The starting design was an antibody Fv set against GlpE, a thiosulfate sulfurtransferase from Alphaproteobacteria.

Target sequence: MNLLARIFGGKPADPDDWVEAADLAALLKSKTPPVIVDVRGPGEFSGPVGHIASARNIPLNQFPNHIAKLVAEPRALVLVCHSDRRSAAAAKMLRRAGRTKVAVLRGGMMGWRT

Starting design: VH: EVQLVESGGGLVQPGGSLRLSCAASEFTFSSYEMSWVRQAPGKGLEWVSVIGDLGNAEYADSVKGRFTISRDNSKNTLYLQMNSLRAEDTGVYYCARLDSDTIAYWGQGTLVTVSS VL: DIQMTQSPSSLSASVGDRVTITCQASQDIINFFNWYQQKPGKAPKLLIFDATKLQTGVPSRFSASGSGTDFTFTISSLQPEDIATYYCHQDYSVPSTFGQGTRLEIK

Modelled complex:
């Protein structure tokens, strides 16, 4: 069973499916890397902690405007914020809109090895 | 219960340096983000810096380039190295533990006075 | 940076009074918002997190409401031990920021 199947292939989800930083790093090197959405503010995204290079920045207070496109996204989807509080909130929005397969980076950018 | 004890405050001249320490106990220190918050005499609270469990850090603009937050998880200790101190850095410095990004527990503070 | 503006800056009230403090954020912060109490000579204490939730051990006379940009903190019946300065705080984005504080005194 590959890493995507372990993270996204389970039973109907726990509301907060998690991915650990080491597993996400491996997924980013794979043939089919996940779509990364960083829900921090633009100043944080461009700030000294940095961001995951492939990430799309969609701040949480603008996130509702993007839900339809993200629900339709065929690739695996991982949400990221400073730690994981904002990204967990975004994941709940997506699940309410019908996307049950979404994961949150546990510990966010503050726990990300750069 | 969570305990945070700051030390290292004192009187220092402008341009000087000081290192604050915060001894943490009664929780798994390495699992939590930690922060410094300061309060000038008779004034409000100002966030200074935050450090993640793996060492990533953010700073208020007023202290960037002068202050460095660090942690030693083997000693359960948070640090703030303060260089090029200015009179406006005077205040009580609180060590704080974050729970899910929220500043939840505070130490009793240590006073830093920057005066000629 | 997100500016937090409290109102009023100070107030005096009698024991038993209903007390209301407001806070406005310069941008939408959803519910990533907290209230702190600081008694004279003491460290701040978390009272309310996520805009409306009472921290464990906080008396039920304390309550809060709001989301987005406008937030309200209420003491339903003021007690002598509630003499403190109250701060609002956003933890929506870095840097986190506090309001300027509201100093509460008993008449």
């Amino acid at each position: 069973m590959n890493l995507l199947a372990r993270i996204f292939g389970g039973k109907p989800a726990d509301p907060d499916d998690w991915v650990e930083a080491a597993d996400l790093a491996a997924l980013l090197k794979s043939k089919t890397p996940p779509v990364i959405v960083d829900v921090r503010g633009p100043g944080e995204f461009s700030g000294p902690v940095g961001h995951i290079a492939s990430a799309r920045n969609i701040p949480l207070n603008q996130f509702p405007n993007h839900i339809a496109k993200l629900v339709a996204e065929p690739r695996a989807l991982v949400l990221v914020c400073h730690s994981d509080r904002r990204s967990a909130a975004a994941a709940k929005m997506l699940r309410r809109a019908g996307r049950t397969k979404v994961a949150v980076l546990r510990g966010g950018m503050m726990g990300w090895r750069t | 219960e969570v305990q945070l004890v700051e030390s290292g405050g004192g009187l220092v001249q402008p341009g000087g340096s000081l290192r604050l320490s915060c001894a943490a106990s009664e929780f798994t220190f390495s699992s939590y983000e930690m922060s410094w918050v300061r309060q000038a005499p008779g004034k409000g609270l100002e966030w200074v810096s935050v450090i993640g469990d793996l060492g990533n850090a953010e700073y208020a603009d007023s202290v960037k380039g002068r202050f460095t937050i660090s942690r030693d998880n083997s000693k359960n200790t948070l640090y703030l190295q303060m260089n090029s101190l200015r009179a406006e850095d005077t205040g009580v410095y609180y060590c704080a533990r974050l729970d899910s990004d929220t500043i939840a527990y505070w130490g009793q503070g240590t006073l830093v006075t920057v005066s000629s | 940076d997100i500016q937090m503006t409290q109102s009023p800056s100070s107030l005096s009230a009698s024991v038993g009074d209903r007390v209301t403090i407001t806070c406005q954020a310069s941008q939408d912060i959803i519910n990533f918002f907290n209230w702190y109490q600081q008694k004279p000579g003491k460290a701040p204490k978390l009272l309310i997190f996520d805009a409306t939730k009472l921290q464990t051990g906080v008396p039920s006379r304390f309550s809060a409401s709001g989301s987005g940009t406008d937030f309200t903190f209420t003491i339903s019946s003021l007690q002598p031990e509630d003499i403190a300065t109250y701060y609002c705080h956003q933890d929506y984005s870095v840097p986190s920021t506090f309001g300027q504080g509201t100093r509460l005194e008993i008449k």

Residues are numbered sequentially along each chain. HC and LC mark the binder's heavy and light chains, and unmarked residues belong to the target. Every structure, and every judgment that binding rose, fell or held, came from computation rather than measurement.

HC CDR-H2 lay along the stretch from M109 to R113, while CDR-H3 reached S83 and R85. LC D50 and LC D91 formed salt bridges with R85, and LC I30, LC F32 and LC Y92 gathered around L60. This design was the first parent sequence, meaning the best so far, on which each variant was built and against which it was judged.

The first variant combined HC N56Y, HC E58Y and LC Q27H. HC N56 had hydrogen-bonded to the backbone of M109 and W112, HC E58 had rested on V49, and LC Q27 had grazed N61. The predicted verdict was strongly destabilizing for binding. No reliable pose emerged. Losing the asparagine's backbone bonds may have mattered, but no edit was tested alone.

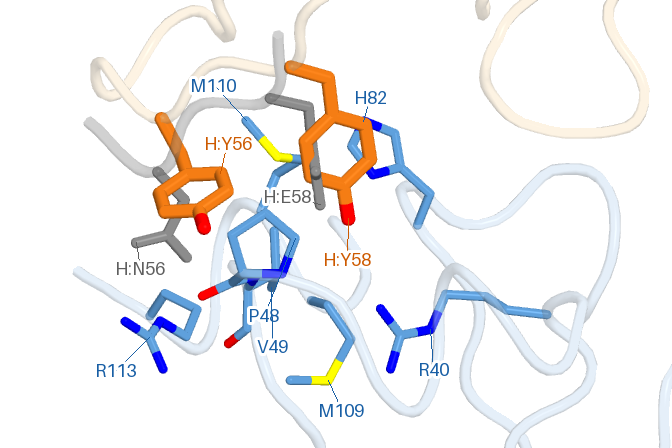
HC N56Y and HC E58Y near V49, M109 and M110, with old side chains gray, new ones orange and target residues blue. Only one of the repeated predictions is pictured each time, with dashes for its possible hydrogen bonds; some don't hold up in repeat predictions, and the text doesn't count them.

The binder was next altered by HC L54V, HC S100D and LC F32W. HC L54 had touched G111 and R113, the HC S100 backbone had bonded to R85, and LC F32 had lain against L60, R85 and R86. The modelled grip loosened greatly. The complex could not be placed with confidence, leaving crowding by the larger tryptophan as only one possible cause.

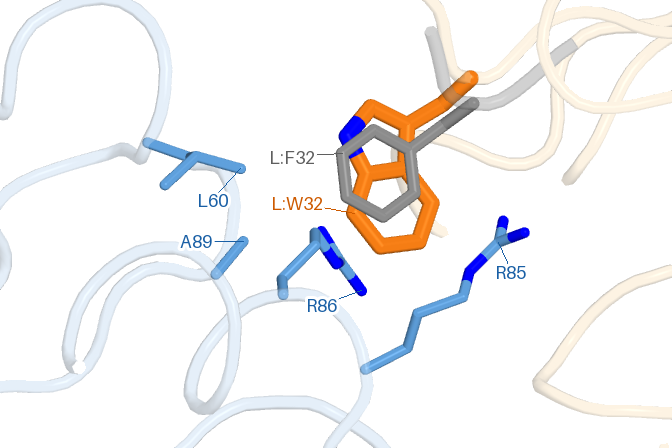
LC F32W beside L60, R85 and R86.

HC E33M was paired with LC S93E. HC E33 had hydrogen-bonded to H82 and touched M110, while LC S93 had brushed E44 and R86. Interaction with the target was predicted to be favoured, and this variant became the parent sequence. HC M33 gave up the hydrogen bond but kept M110, plausibly a better neighbour for a nonpolar side chain. LC E93 settled against E44 despite their like charges. Neither edit could be credited separately.

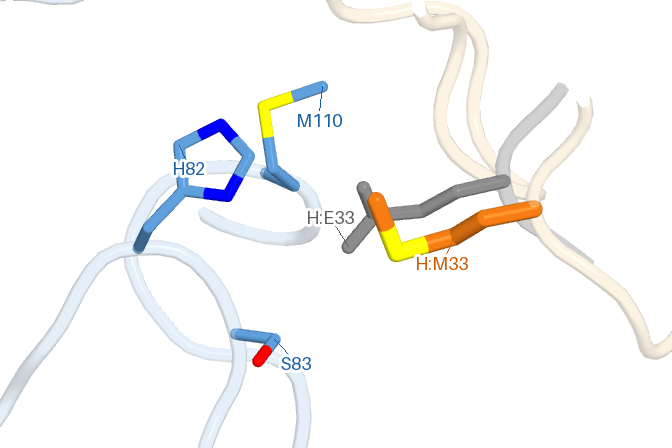
HC E33M with H82, S83 and M110.

LC E93F replaced that glutamate beside E44. In the prediction, the binder likely bound far more loosely, and no dependable pose was found. Removing the like charge was therefore not enough to help, perhaps because a bulky, nonpolar ring did not suit this polar spot.

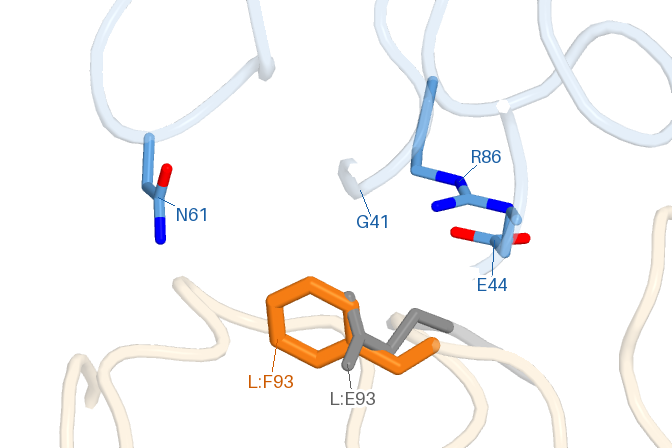
LC E93F near G41, E44 and R86.

HC L54V was then tried alone, at a leucine that now leaned on G111. Per the model, it probably enhanced recognition of the target, and it was carried forward. The valine touched both G111 and R113, although HC S100 lost its backbone bond to R85. A compact, branched side chain may have fitted better against the glycine.

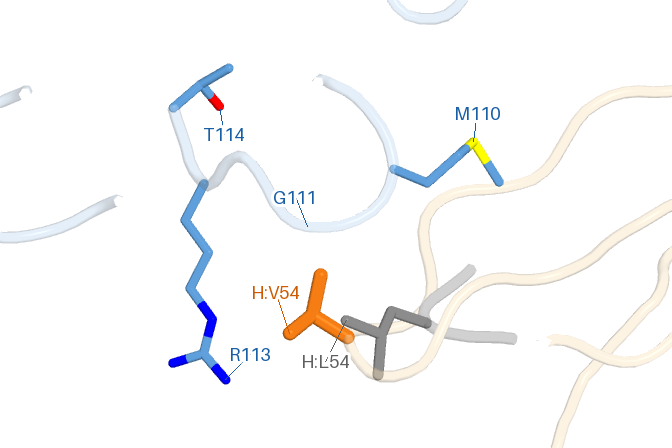
HC L54V with M110, G111 and R113.

LC F32L changed the ring lying against L60, R85 and R86. The computed verdict was a large destabilization of binding. Leucine kept both arginines but lost L60, suggesting that the broad aromatic face was needed to span all three.

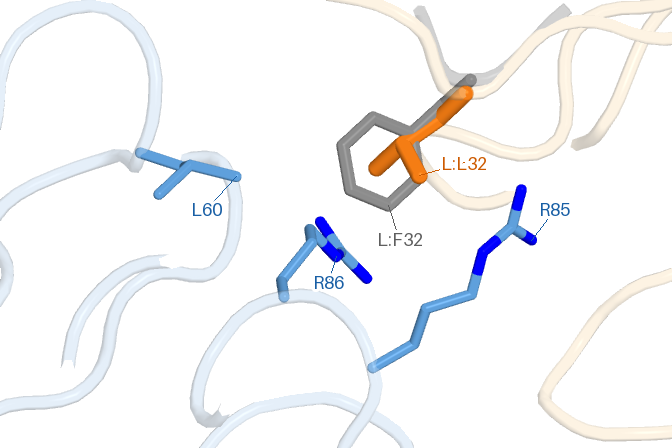
LC F32L among L60, R85 and R86.

Another variant carried HC D53T, HC S100D and LC E93S. HC D53 had skimmed M110 and G111, HC S100 had skimmed R85, and LC E93 had pressed on E44. The predicted grip loosened. HC T53 only grazed M110, HC D100 made a backbone bond to R85, and LC S93 barely reached E44 and R86. Reduced packing on E44 was a possible cause, though not an isolated one.

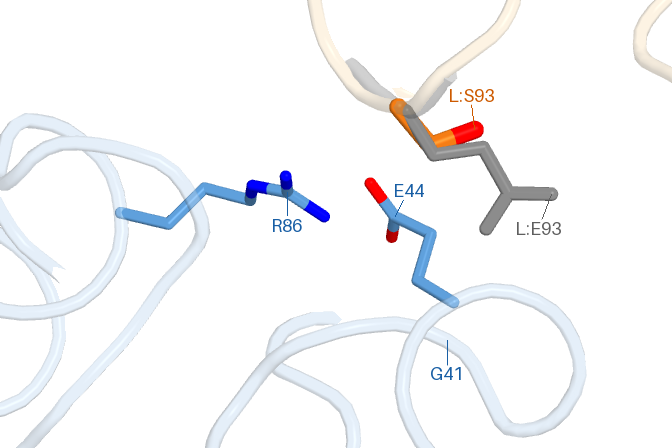
LC E93S near G41, E44 and R86.

HC D53N, HC D99L and LC D28E came together. HC D53 had lain at the edge of M110 and G111, HC D99 had no lasting contact, and LC D28 had touched N61 and bonded to it through its backbone. Interaction was expected to be essentially unaffected, so the parent sequence stayed. LC E28 kept the packing but lost the bond, while HC S100 gained one to S83, perhaps in compensation. The two HC replacements made little or no contact.

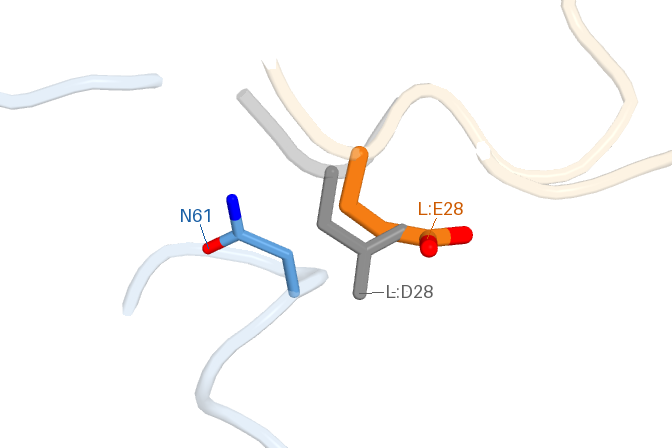
LC D28E next to N61.

LC D28L altered the same neighbour of N61, alongside LC T56H at a position with no steady contact. The model indicated that this binder likely bound more loosely. LC L28 retained both interactions with N61 and LC H56 remained unengaged. LC I30 slipped off N61, while HC S100 regained its bond to R85. These small shifts did not clearly explain the result.

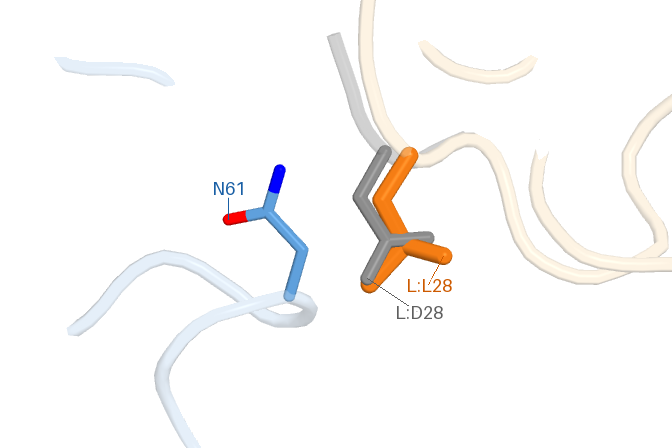
LC D28L next to N61.

HC T102E changed a threonine then in only faint contact with R85. Per the model, recognition probably remained intact, and the edit was not kept. The glutamate packed against R85 and formed a salt bridge, which may have added little because that arginine already had two acidic partners.

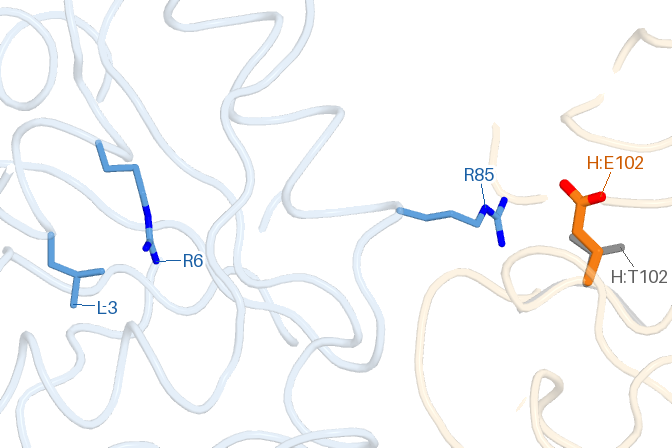
HC T102E with R85, L3 and R6.

HC V50W was joined by LC F49W and LC D91Y. HC V50 had brushed H82 and M110, the framework residue LC F49 had no steady contact, and LC D91 had formed a salt bridge with R85. The predicted effect on binding was severely destabilizing. HC W50 reached H82, LC W49 stayed unengaged, and LC Y91 offered R85 only a hydrogen bond. New bonds from HC E58 to H82 and HC S100 to R85 did not compensate. The lost charge pairing was a plausible cause, as was the added bulk.

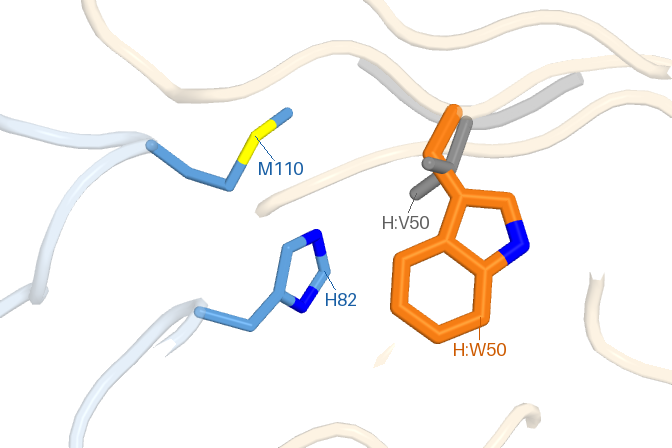
HC V50W with H82 and M110.

The binder was then altered by HC V54S, LC E93S and LC V94I. HC V54 had rested on G111 and R113, LC E93 on E44, and LC V94 on E44 and H82, with a backbone bond to E44. The computed grip loosened. LC I94 preserved the valine's contacts, and HC S100 bonded to R85. HC S54, however, traded its packing for a bond to the M110 backbone, and LC S93 drew back from E44. Lost packing at either site could have been responsible.

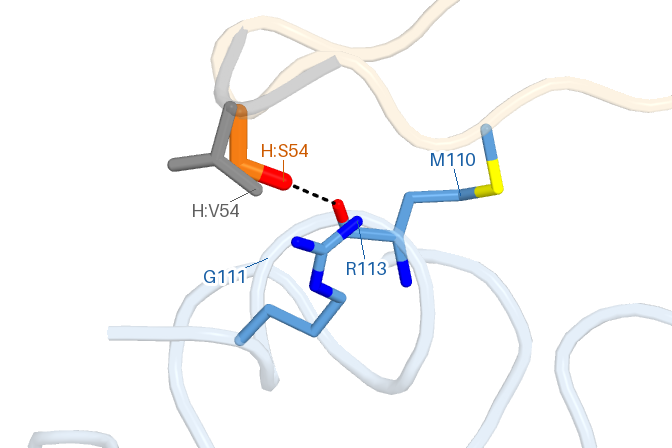
HC V54S with M110, G111 and R113.

HC D53N, HC L98D and HC S100R formed the next variant. HC D53 had grazed M110 and G111, HC L98 had no stable contact, and HC S100 had grazed R85. Interaction was predicted to be favoured, and all three edits entered the parent sequence. HC R100 formed a salt bridge with D84, packed on R85 and bonded through its backbone to S83 and R85. Its neighbour HC D101 gained contact with H82 and a bond to the S83 backbone. HC N53 made scant contact and HC D98 none that lasted, so the arginine was the likeliest contributor, though it was never tested alone.

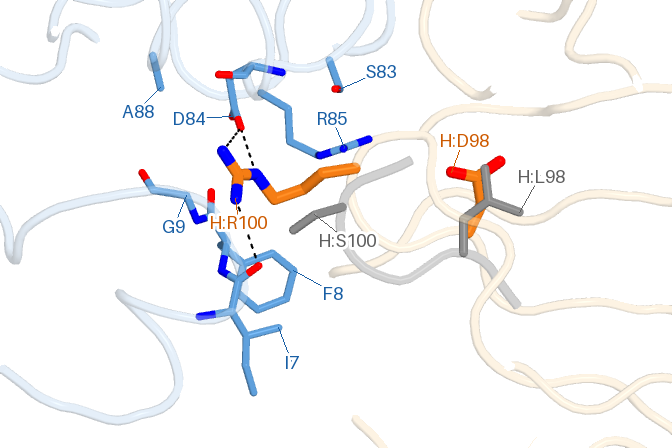
HC S100R and HC L98D with S83, D84 and R85.

HC G52A accompanied LC F32D. The glycine had just touched M110, and the phenylalanine had covered L60, R85 and R86. By prediction, this binder likely bound much more loosely, and no trustworthy pose resulted. An acid near two arginines might seem attractive, but it probably could not replace the ring's packing. The alanine may also have disturbed CDR-H2.

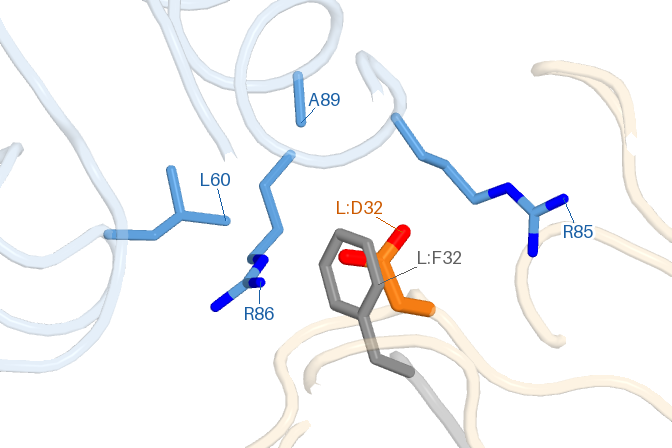
LC F32D near L60, R85 and R86.

LC F32Y edited the same ring, together with LC V94T at the valine touching E44 and H82. Per the model, recognition was probably preserved, and the parent sequence was retained. Tyrosine kept all three of phenylalanine's contacts, consistent with a preference for a ring of that size. LC T94 kept the backbone bond to E44 and exchanged packing for a hydrogen bond to H82.

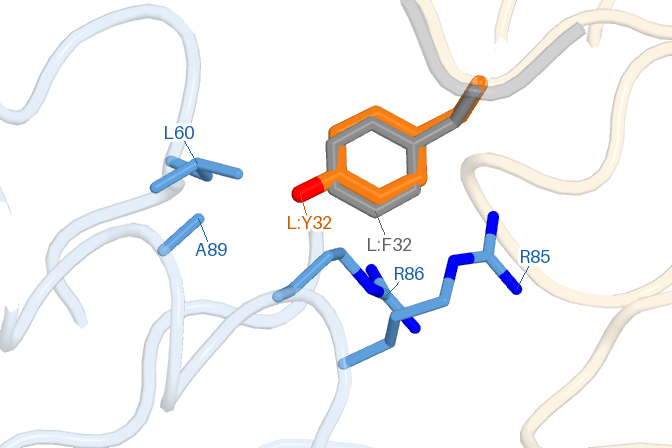
LC F32Y among L60, R85 and R86.

HC M33F was combined with HC A57I and HC D99T. HC M33 had lain on M110, HC A57 had brushed V49 and M110, and HC D99 had brushed R85. The computed verdict was destabilizing for binding. HC F33 spread onto S83 and G107, and HC V54 reached T114, while HC I57 stayed peripheral and HC T99 lost touch. Meanwhile HC R100 and HC D101 each lost a bond to S83, and HC D101 its packing on H82. The larger ring may have displaced CDR-H3.

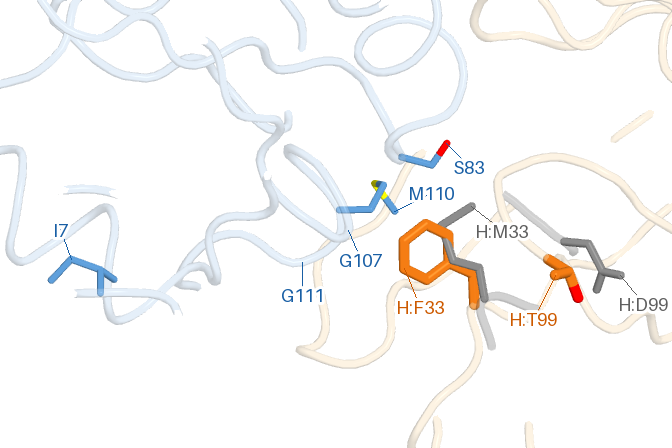
HC M33F and HC D99T with S83, G107 and M110.

The best design overall carried HC E33M, HC D53N, HC L54V, HC L98D, HC S100R and LC S93E. It had a confidently modelled interface and was predicted to bind far better than the start.

Final design: VH: EVQLVESGGGLVQPGGSLRLSCAASEFTFSSYMMSWVRQAPGKGLEWVSVIGNVGNAEYADSVKGRFTISRDNSKNTLYLQMNSLRAEDTGVYYCARDDRDTIAYWGQGTLVTVSS VL: DIQMTQSPSSLSASVGDRVTITCQASQDIINFFNWYQQKPGKAPKLLIFDATKLQTGVPSRFSASGSGTDFTFTISSLQPEDIATYYCHQDYEVPSTFGQGTRLEIK

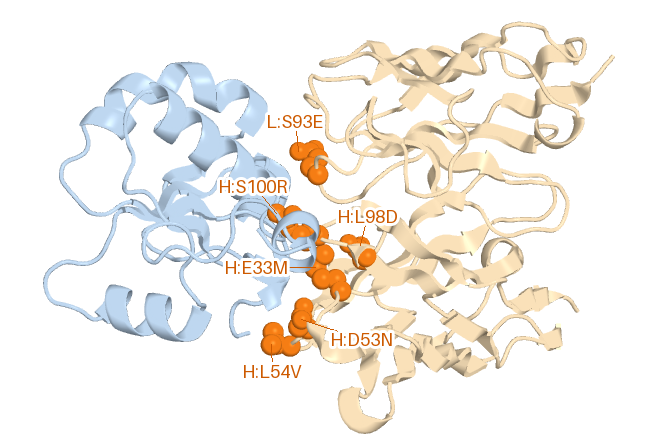
The whole final complex, with the target pale blue, the binder pale orange and side chains that differ from the start as orange spheres.

For this target, the predictions favoured a binder that surrounded R85 with acids at LC D50 and LC D91, and spanned L60, R85 and R86 with phenylalanine or tyrosine at LC position 32. LC Y92, left unedited throughout, held L60, N61 and R86. On the HC side, the best design used arginine at position 100 to meet D84, aspartate at 101 for H82 and S83, and asparagine at 56 for the backbone from M109 to W112. It placed modest nonpolar side chains, HC M33 and HC V54, against M110 and G111. Beside E44, glutamate at LC position 93 featured in better designs than serine or phenylalanine, despite its charge.

The predictions argued most clearly against leucine at LC position 32 and phenylalanine at LC position 93. More tentatively, since those edits came in groups, they disfavoured new aromatic bulk at HC positions 33, 50, 56 and 58, and giving up the salt bridge from LC D91. A further acid aimed at R85 from HC position 102 brought no predicted gain.